# Designing a minibinder against TOM20

The target is the mitochondrial import receptor subunit TOM20 from Saccharomycetales.

Target sequence: MSKTTVISSLTLTAFVCYLVYFDYNRRHSVEFRKKLKKTKKNHYKQQLKSKQNAKKVKLEQIKSRLLKSLADEPIPTDLTDKEQIFINHVGKGEQLAAVAGKEIDSALNFYRALAVYPNPTDLLSIYQRTVPENIYEIVVSMIAIQPPNTVVNILRDSISSLDQD

Starting binder sequence: SNLSDEQVLRMANEVIAQAERVIRRLERTGEYPEHLEDAKMQLRLLKEGKRRGGPEGRLQMIMAIGVMRLIFRVVEA

Modelled complex:
């Protein structure tokens, strides 16, 4: 009876000590991983905020350059002017695409060529595959800021076609 | 305009010949499958503009030439 009680108490005590030791090891490892995970998460959040701020500054630069350019030289509607606009601006856009620091100027030229192209969605798809990605993203931003008349006209025609069907 | 009708037609014929060579190569190699489809579309528009003629046909040729040159820069680089 007393020997059985002592043995049972020692076995229970050892089992409890094992559970405490096991839990301590689990918690210590978990706390280290939590701290590492939190540090990584905070670094990731700081990276995202920095990227968002840089994107906002770049978009304001793009908007300012686009609106100033359009105020200084509006896109003409005459057919003869469309020829010169298209061939000159595609060529200049391509030339400037190879020049570091001229990405907005290159994109502005591709935007102007797109603005006189009859099927702008087709041309934009080709730009996605032929123009460097950083310049293509600027062109898309310019279209979003100020849709050219060719894009507006496609949206208008699509709405009219749906209404008639 | 700064370009004569003869100059546009000469450029169109040169680009047609180049596009046909590029398309044959891309079909044989399987490279650039999406650019291949773009080149085929632009070749059709270029030939259509040449057949159509007039100011709108001329504009269609000039635009197809310009777009085709973008494609050539990528697939012939």
């Amino acid at each position: 009876m007393s020997k059985t009680t002592v043995i049972s108490s020692l076995t229970l005590t050892a089992f409890v000590c094992y559970l405490v030791y096991f839990d301590y090891n689990r918690r210590h490892s978990v706390e280290f991983r939590k701290k590492l995970k939190k540090t990584k998460k905070n670094h990731y959040k700081q990276q995202l905020k920095s990227k968002q701020n840089a994107k906002k500054v770049k978009l304001e630069q793009i908007k300012s350059r686009l609106l100033k350019s359009l105020a200084d030289e509006p896109i003409p509607t005459d057919l003869t002017d469309k020829e010169q606009i298209f061939i000159n601006h595609v060529g200049k856009g391509e030339q400037l695409a190879a020049v570091a620091g001229k990405e907005i100027d290159s994109a502005l030229n591709f935007y102007r060529a797109l603005a006189v192209y009859p099927n702008p969605t087709d041309l934009l798809s080709i730009y996605q595959r032929t123009v460097p990605e950083n310049i293509y993203e600027i062109v898309v931003s310019m279209i979003a800021i100020q849709p050219p008349n060719t894009v507006v006209n496609i949206l208008r025609d699509s709405i009219s076609s749906l209404d008639q069907d | 305009s700064n370009l004569s009708d003869e100059q546009v037609l000469r450029m169109a014929n040169e680009v047609i010949a180049q596009a046909e060579r590029v398309i044959r190569r891309l079909e044989r190699t399987g490279e650039y499958p999406e650019h291949l489809e773009d080149a085929k579309m632009q070749l059709r528009l270029l030939k259509e503009g040449k057949r159509r003629g007039g100011p709108e046909g001329r504009l269609q040729m000039i635009m197809a030439i310009g777009v085709m040159r973008l494609i050539f820069r990528v697939v012939e680089a």

All structures and effects described here come from a prediction model and may not reflect real binding.

## Candidate 1

The binder's Asn2, in a loop, grazes target Gln84, while its Arg58, in helix 3, packs against target Glu83 and forms a salt bridge with it. Would phenylalanine in place of Asn2 and valine in place of Arg58 hurt binding?

Prediction: Yes, badly. The model finds no reliable binding arrangement. Valine cannot pair with a carboxylate, which may matter, though either substitution could be responsible.

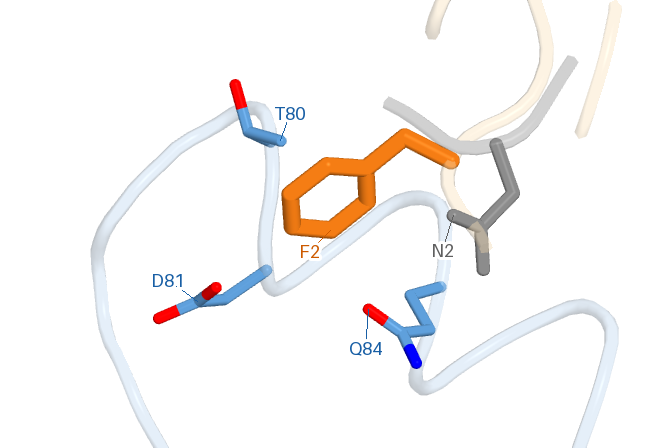
Phenylalanine in place of Asn2 near target Thr80, Asp81 and Gln84, with the old side chain gray, the new one orange and the target's residues blue. Each close-up shows one of several predicted models, with close polar atoms joined by dashes; the text follows the consensus of the predictions, so the two can differ.

## Candidate 2

Binder Leu45, in helix 2, brushes target Tyr117, and binder Arg69, in helix 3, brushes target Glu94. Is it true that alanine in place of Leu45 and isoleucine in place of Arg69 make a poorer binder?

Prediction: Yes, binding is weaker. Neither new residue keeps a steady contact. Removing a positive charge near Glu94 is one possible cause.

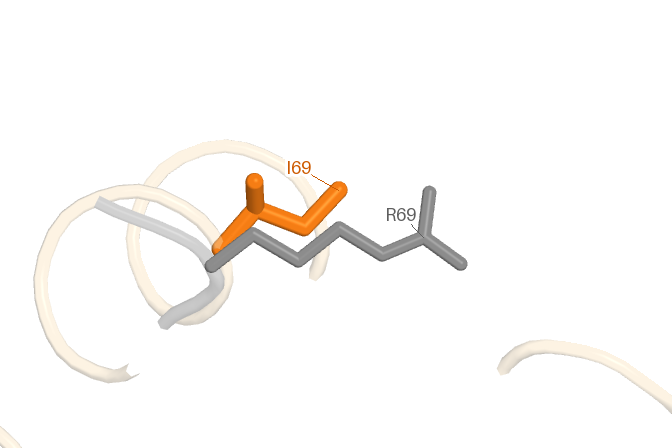
Isoleucine in place of Arg69, with no target residue close enough to draw.

## Candidate 3

Binder Gln18, in helix 1, has no lasting target contact, and Gln42, in helix 2, lightly touches target Tyr117 and Ile126. Is binding lost with arginine in place of Gln18 and methionine in place of Gln42?

Prediction: No, it improves, and this becomes the working design. Arg18 stays clear of the target, while Met42 packs against Ile126. A nonpolar chain plausibly suits that isoleucine better than an amide does, although Arg18 may contribute indirectly.

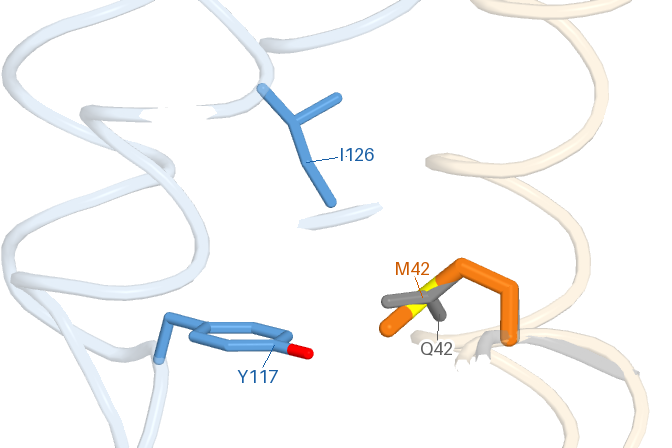
Methionine in place of Gln42, beside target Tyr117 and Ile126.

## Candidate 4

In binder helix 3, Val67 rests on target Phe86, Leu123 and Ile126, and Leu70 sits among target Val90, Glu94, Phe110, Tyr127 and Thr130. Do leucine in place of Val67 and aspartate in place of Leu70 improve or spoil binding?

Prediction: They spoil it severely. No convincing complex emerges. Aspartate would bury a negative charge in a largely nonpolar pocket beside Glu94, a likely penalty, though Leu67 may also fit poorly.

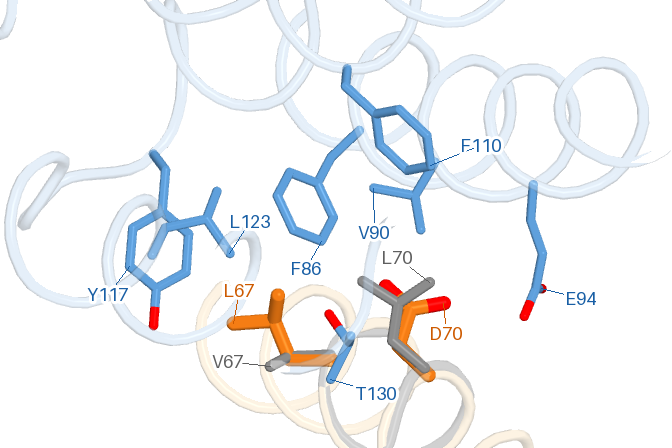
Aspartate in place of Leu70 and leucine in place of Val67, laid onto the earlier design's pose, with target Phe86, Val90, Glu94, Phe110 and Leu123.

## Candidate 5

Binder Met41, in helix 2, lies against target Asp122, and binder Leu70 occupies the pocket by target Phe110 and Tyr127. Would phenylalanine in place of both Met41 and Leu70 weaken the binder's hold?

Prediction: Yes, greatly. The binder has no dependable placement. A rigid ring might crowd either site.

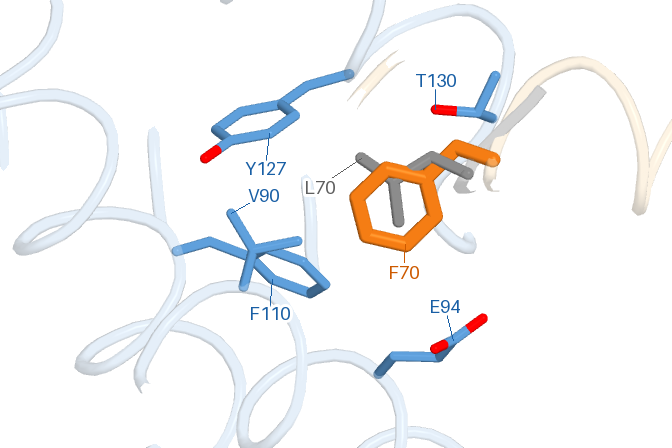
Phenylalanine in place of Leu70, among target Val90, Glu94, Phe110, Tyr127 and Thr130.

## Candidate 6

Binder Arg58 pairs with target Glu83, and Met63, also in helix 3, nestles against target Phe86, Val116, Tyr117 and Pro118. With leucine in place of both Arg58 and Met63, does the binder fall behind the working design?

Prediction: Yes, far behind. The model cannot settle on a complex. Leucine offers neither arginine's charge nor methionine's slender reach, and either loss could explain this.

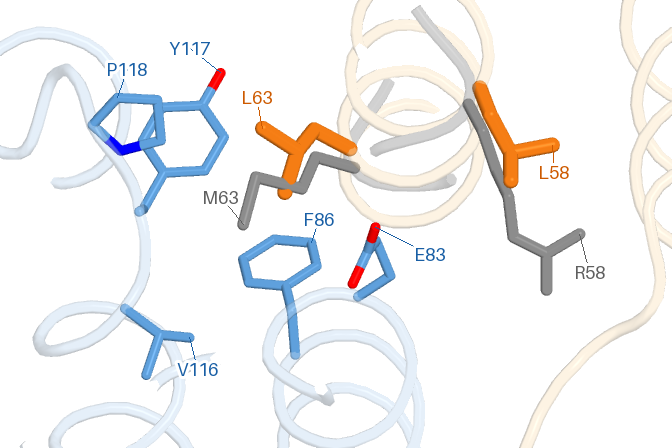
Leucine in place of Met63 and Arg58, with target Glu83, Phe86, Val116, Tyr117 and Pro118.

## Candidate 7

Binder Asp38, in helix 2, touches target Ile126 and forms a salt bridge with target Arg129; binder Met63 lies against the patch around target Phe86. Is binding lost with glutamate in place of Asp38 and phenylalanine in place of Met63?

Prediction: Yes, it declines steeply. No trustworthy arrangement remains. Both side chains grow, so either might disturb a close fit.

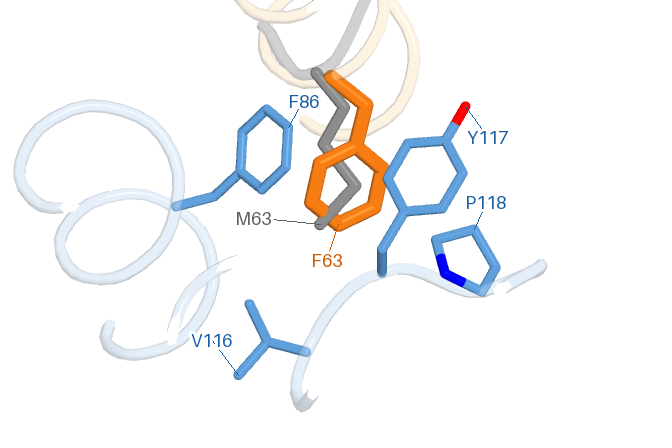
Phenylalanine in place of Met63, near target Phe86, Val116, Tyr117 and Pro118.

## Candidate 8

Binder Leu70 contacts target Val90, Glu94, Phe110, Tyr127 and Thr130. Does phenylalanine in place of Leu70, on its own, improve or spoil binding?

Prediction: It spoils it badly. The binder again lacks a reliable placement, so this substitution would suffice to explain candidate 5. The pocket seems to need leucine's size and shape as well as its nonpolar character.

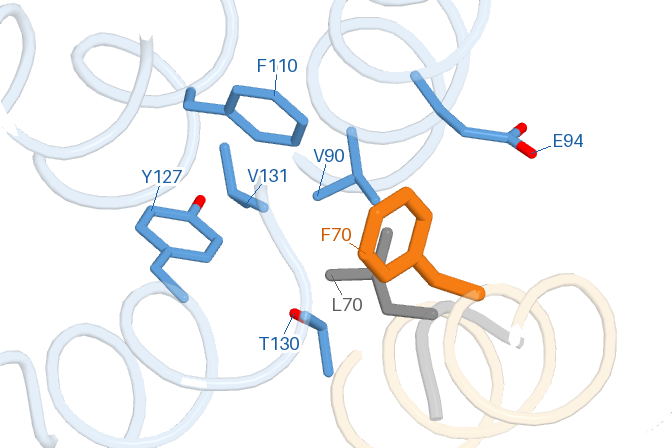
Phenylalanine alone in place of Leu70, with target Val90, Glu94, Phe110, Tyr127, Thr130 and Val131.

## Candidate 9

Binder Gly66, in helix 3, only skims target Phe86 and Val90. Would methionine in place of Gly66 hurt how the binder sticks?

Prediction: No, it should help greatly, and this becomes the working design. Met66 packs against target Phe86, Ile87 and Val90. It probably fills a nonpolar gap that glycine leaves empty, and methionine also favors a helix more than glycine does. Binder Arg58 gives up its packing against target Glu83 but keeps the salt bridge.

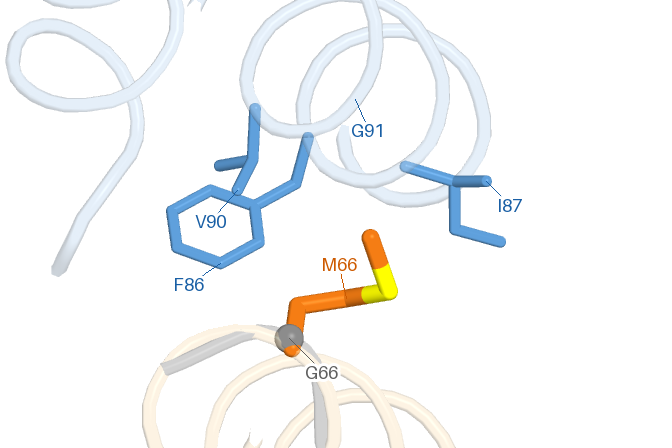
Methionine in place of Gly66, with target Phe86, Ile87, Val90 and Gly91.

## Candidate 10

Binder Met42 leans on target Ile126, and binder Met63 on target Phe86, Val116, Tyr117 and Pro118. Is it true that leucine in place of both methionines gives poorer binding?

Prediction: Yes, much poorer. The model yields no credible complex. Every replacement of Met63 so far accompanies a large loss, suggesting that its flexible, unbranched chain matters, but none is tested alone.

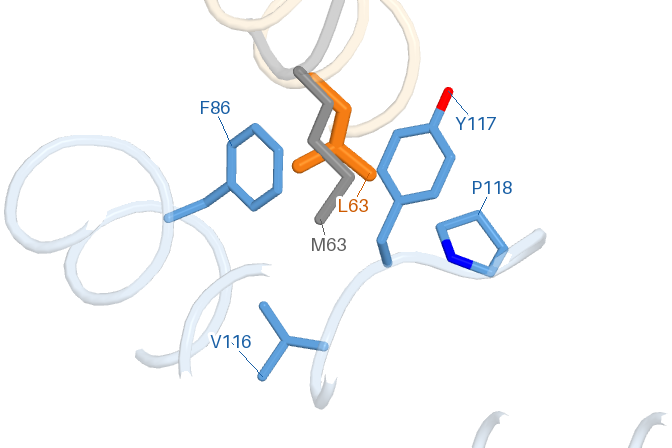
Leucine in place of Met63, beside target Phe86, Val116, Tyr117 and Pro118.

## Candidate 11

Binder Gln7, in helix 1, makes no steady contact with the target. Is binding lost with glutamate in place of Gln7?

Prediction: No, it is preserved, and the working design stays as it is. Glu7 is also away from the interface, where its charge presumably matters little.

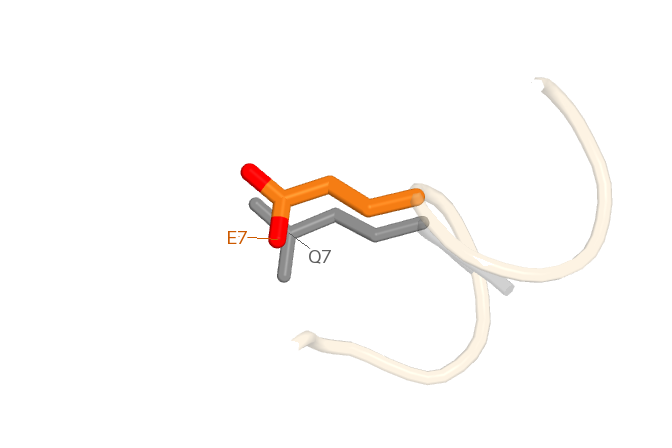
Glutamate in place of Gln7, with no target residue near enough to show.

## Candidate 12

Binder Asp38 meets target Ile126 and Arg129, while binder Leu45 grazes target Tyr117. Do glutamate in place of Asp38 and isoleucine in place of Leu45 improve or spoil binding?

Prediction: They spoil it considerably. Yet Glu38 keeps the packing and salt bridge and adds a hydrogen bond to target Ser125, while Ile45 still grazes Tyr117. The contacts do not explain the loss. Glu38 also appears in candidate 7, which makes it a suspect.

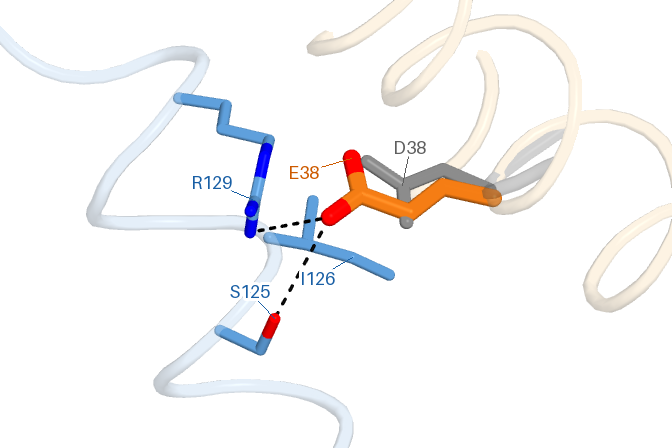
Glutamate in place of Asp38, with target Ser125, Ile126 and Arg129.

## Candidate 13

Binder Ile71, in helix 3, makes glancing contact with target Ile126 and Thr130. Would lysine in place of Ile71 hurt binding?

Prediction: Yes, severely. No well-defined complex is found. Lysine may bring an unwelcome positive charge near target Arg129, or remove nonpolar support within the binder itself.

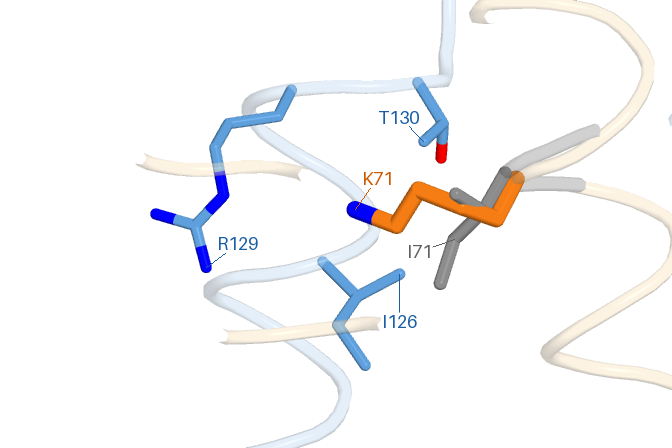
Lysine in place of Ile71, near target Ile126, Arg129 and Thr130.

## Candidate 14

Binder Leu45 just reaches target Tyr117. With glutamine in place of Leu45, is binding poorer than in the working design?

Prediction: No, it is comparable, and the substitution is not kept. Gln45 has no steady target contact, so the touch on Tyr117 seems dispensable. This points tentatively toward the accompanying substitutions, at positions 69 and 38, in candidates 2 and 12.

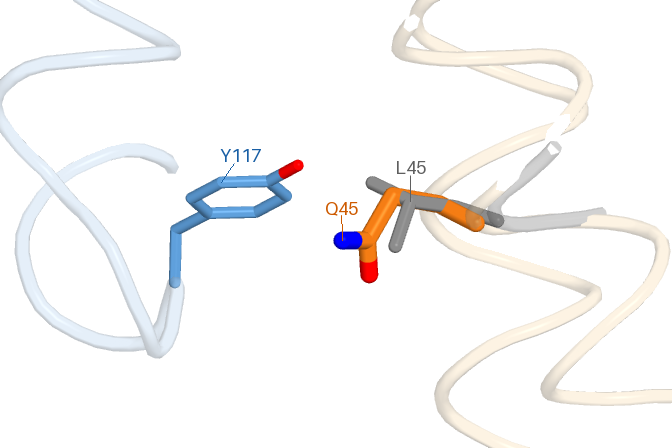
Glutamine in place of Leu45, near target Tyr117.

## Candidate 15

Binder Glu34, in helix 2, lies against target Arg129, and Ile62, in helix 3, against target Glu83 and Ile87. Is binding lost with isoleucine in place of Glu34 and leucine in place of Ile62?

Prediction: Yes, it falls sharply. Both new residues keep the same partners, so the contacts offer no explanation. Losing a negative charge beside Arg129, or changing the branching at position 62, could be the cause.

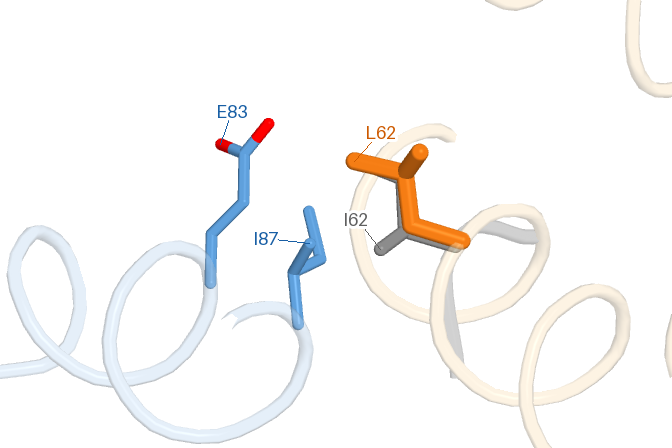
Leucine in place of Ile62, with target Glu83 and Ile87.

## Candidate 16

In binder helix 3, Pro55 has no lasting target contact, and Val67 rests on target Phe86, Leu123 and Ile126. Do lysine in place of Pro55 and isoleucine in place of Val67 improve or spoil binding?

Prediction: They improve it, and both join the working design. Lys55 stays clear of the target, while Ile67 keeps valine's partners and adds target Tyr117. Isoleucine retains valine's branching near the backbone, unlike the leucine of candidate 4, and its extra carbon may fill spare room. Lys55 could also contribute.

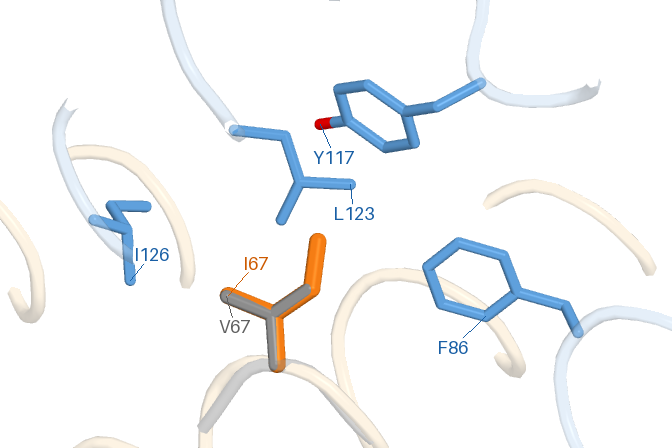
Isoleucine in place of Val67, among target Phe86, Tyr117, Leu123 and Ile126.

## The resulting design

The best design overall is candidate 16, which carries Arg18, Met42, Lys55, Met66 and Ile67. It is predicted to bind far better than the starting binder, with a confidently modelled interface.

Final binder sequence: SNLSDEQVLRMANEVIARAERVIRRLERTGEYPEHLEDAKMMLRLLKEGKRRGGKEGRLQMIMAIMIMRLIFRVVEA

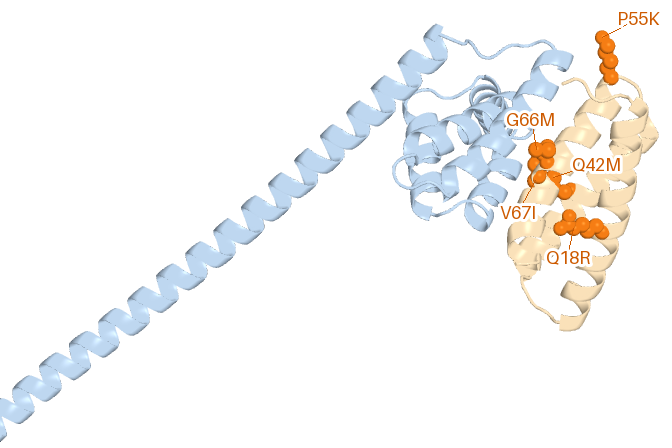
The whole final complex, with the target pale blue, the binder pale orange and the side chains that differ from the start as orange spheres.

## What does TOM20 want from a binder?

The predictions favor a closely fitted nonpolar face on binder helix 3. Met66, the clearest single gain, covers target Phe86, Ile87 and Val90, and Leu70 fills the pocket by target Val90 and Tyr127. With less direct evidence, they favor isoleucine at binder positions 62 and 67, and flexible methionine at 63 and 42, against target Phe86 and Ile126 respectively.

Around this core, the models favor complementary charges: binder Arg58 with target Glu83, Arg69 and Arg73 with target Glu94, and Asp38 and Glu34 beside target Arg129. Binder positions 7 and 45 tolerate the polar replacements tried.

The predictions argue most clearly against phenylalanine at binder position 70 and lysine at 71. Paired substitutions also caution against aspartate at 70, replacing Arg58 or Met63, and lengthening Asp38, even when that adds a hydrogen bond.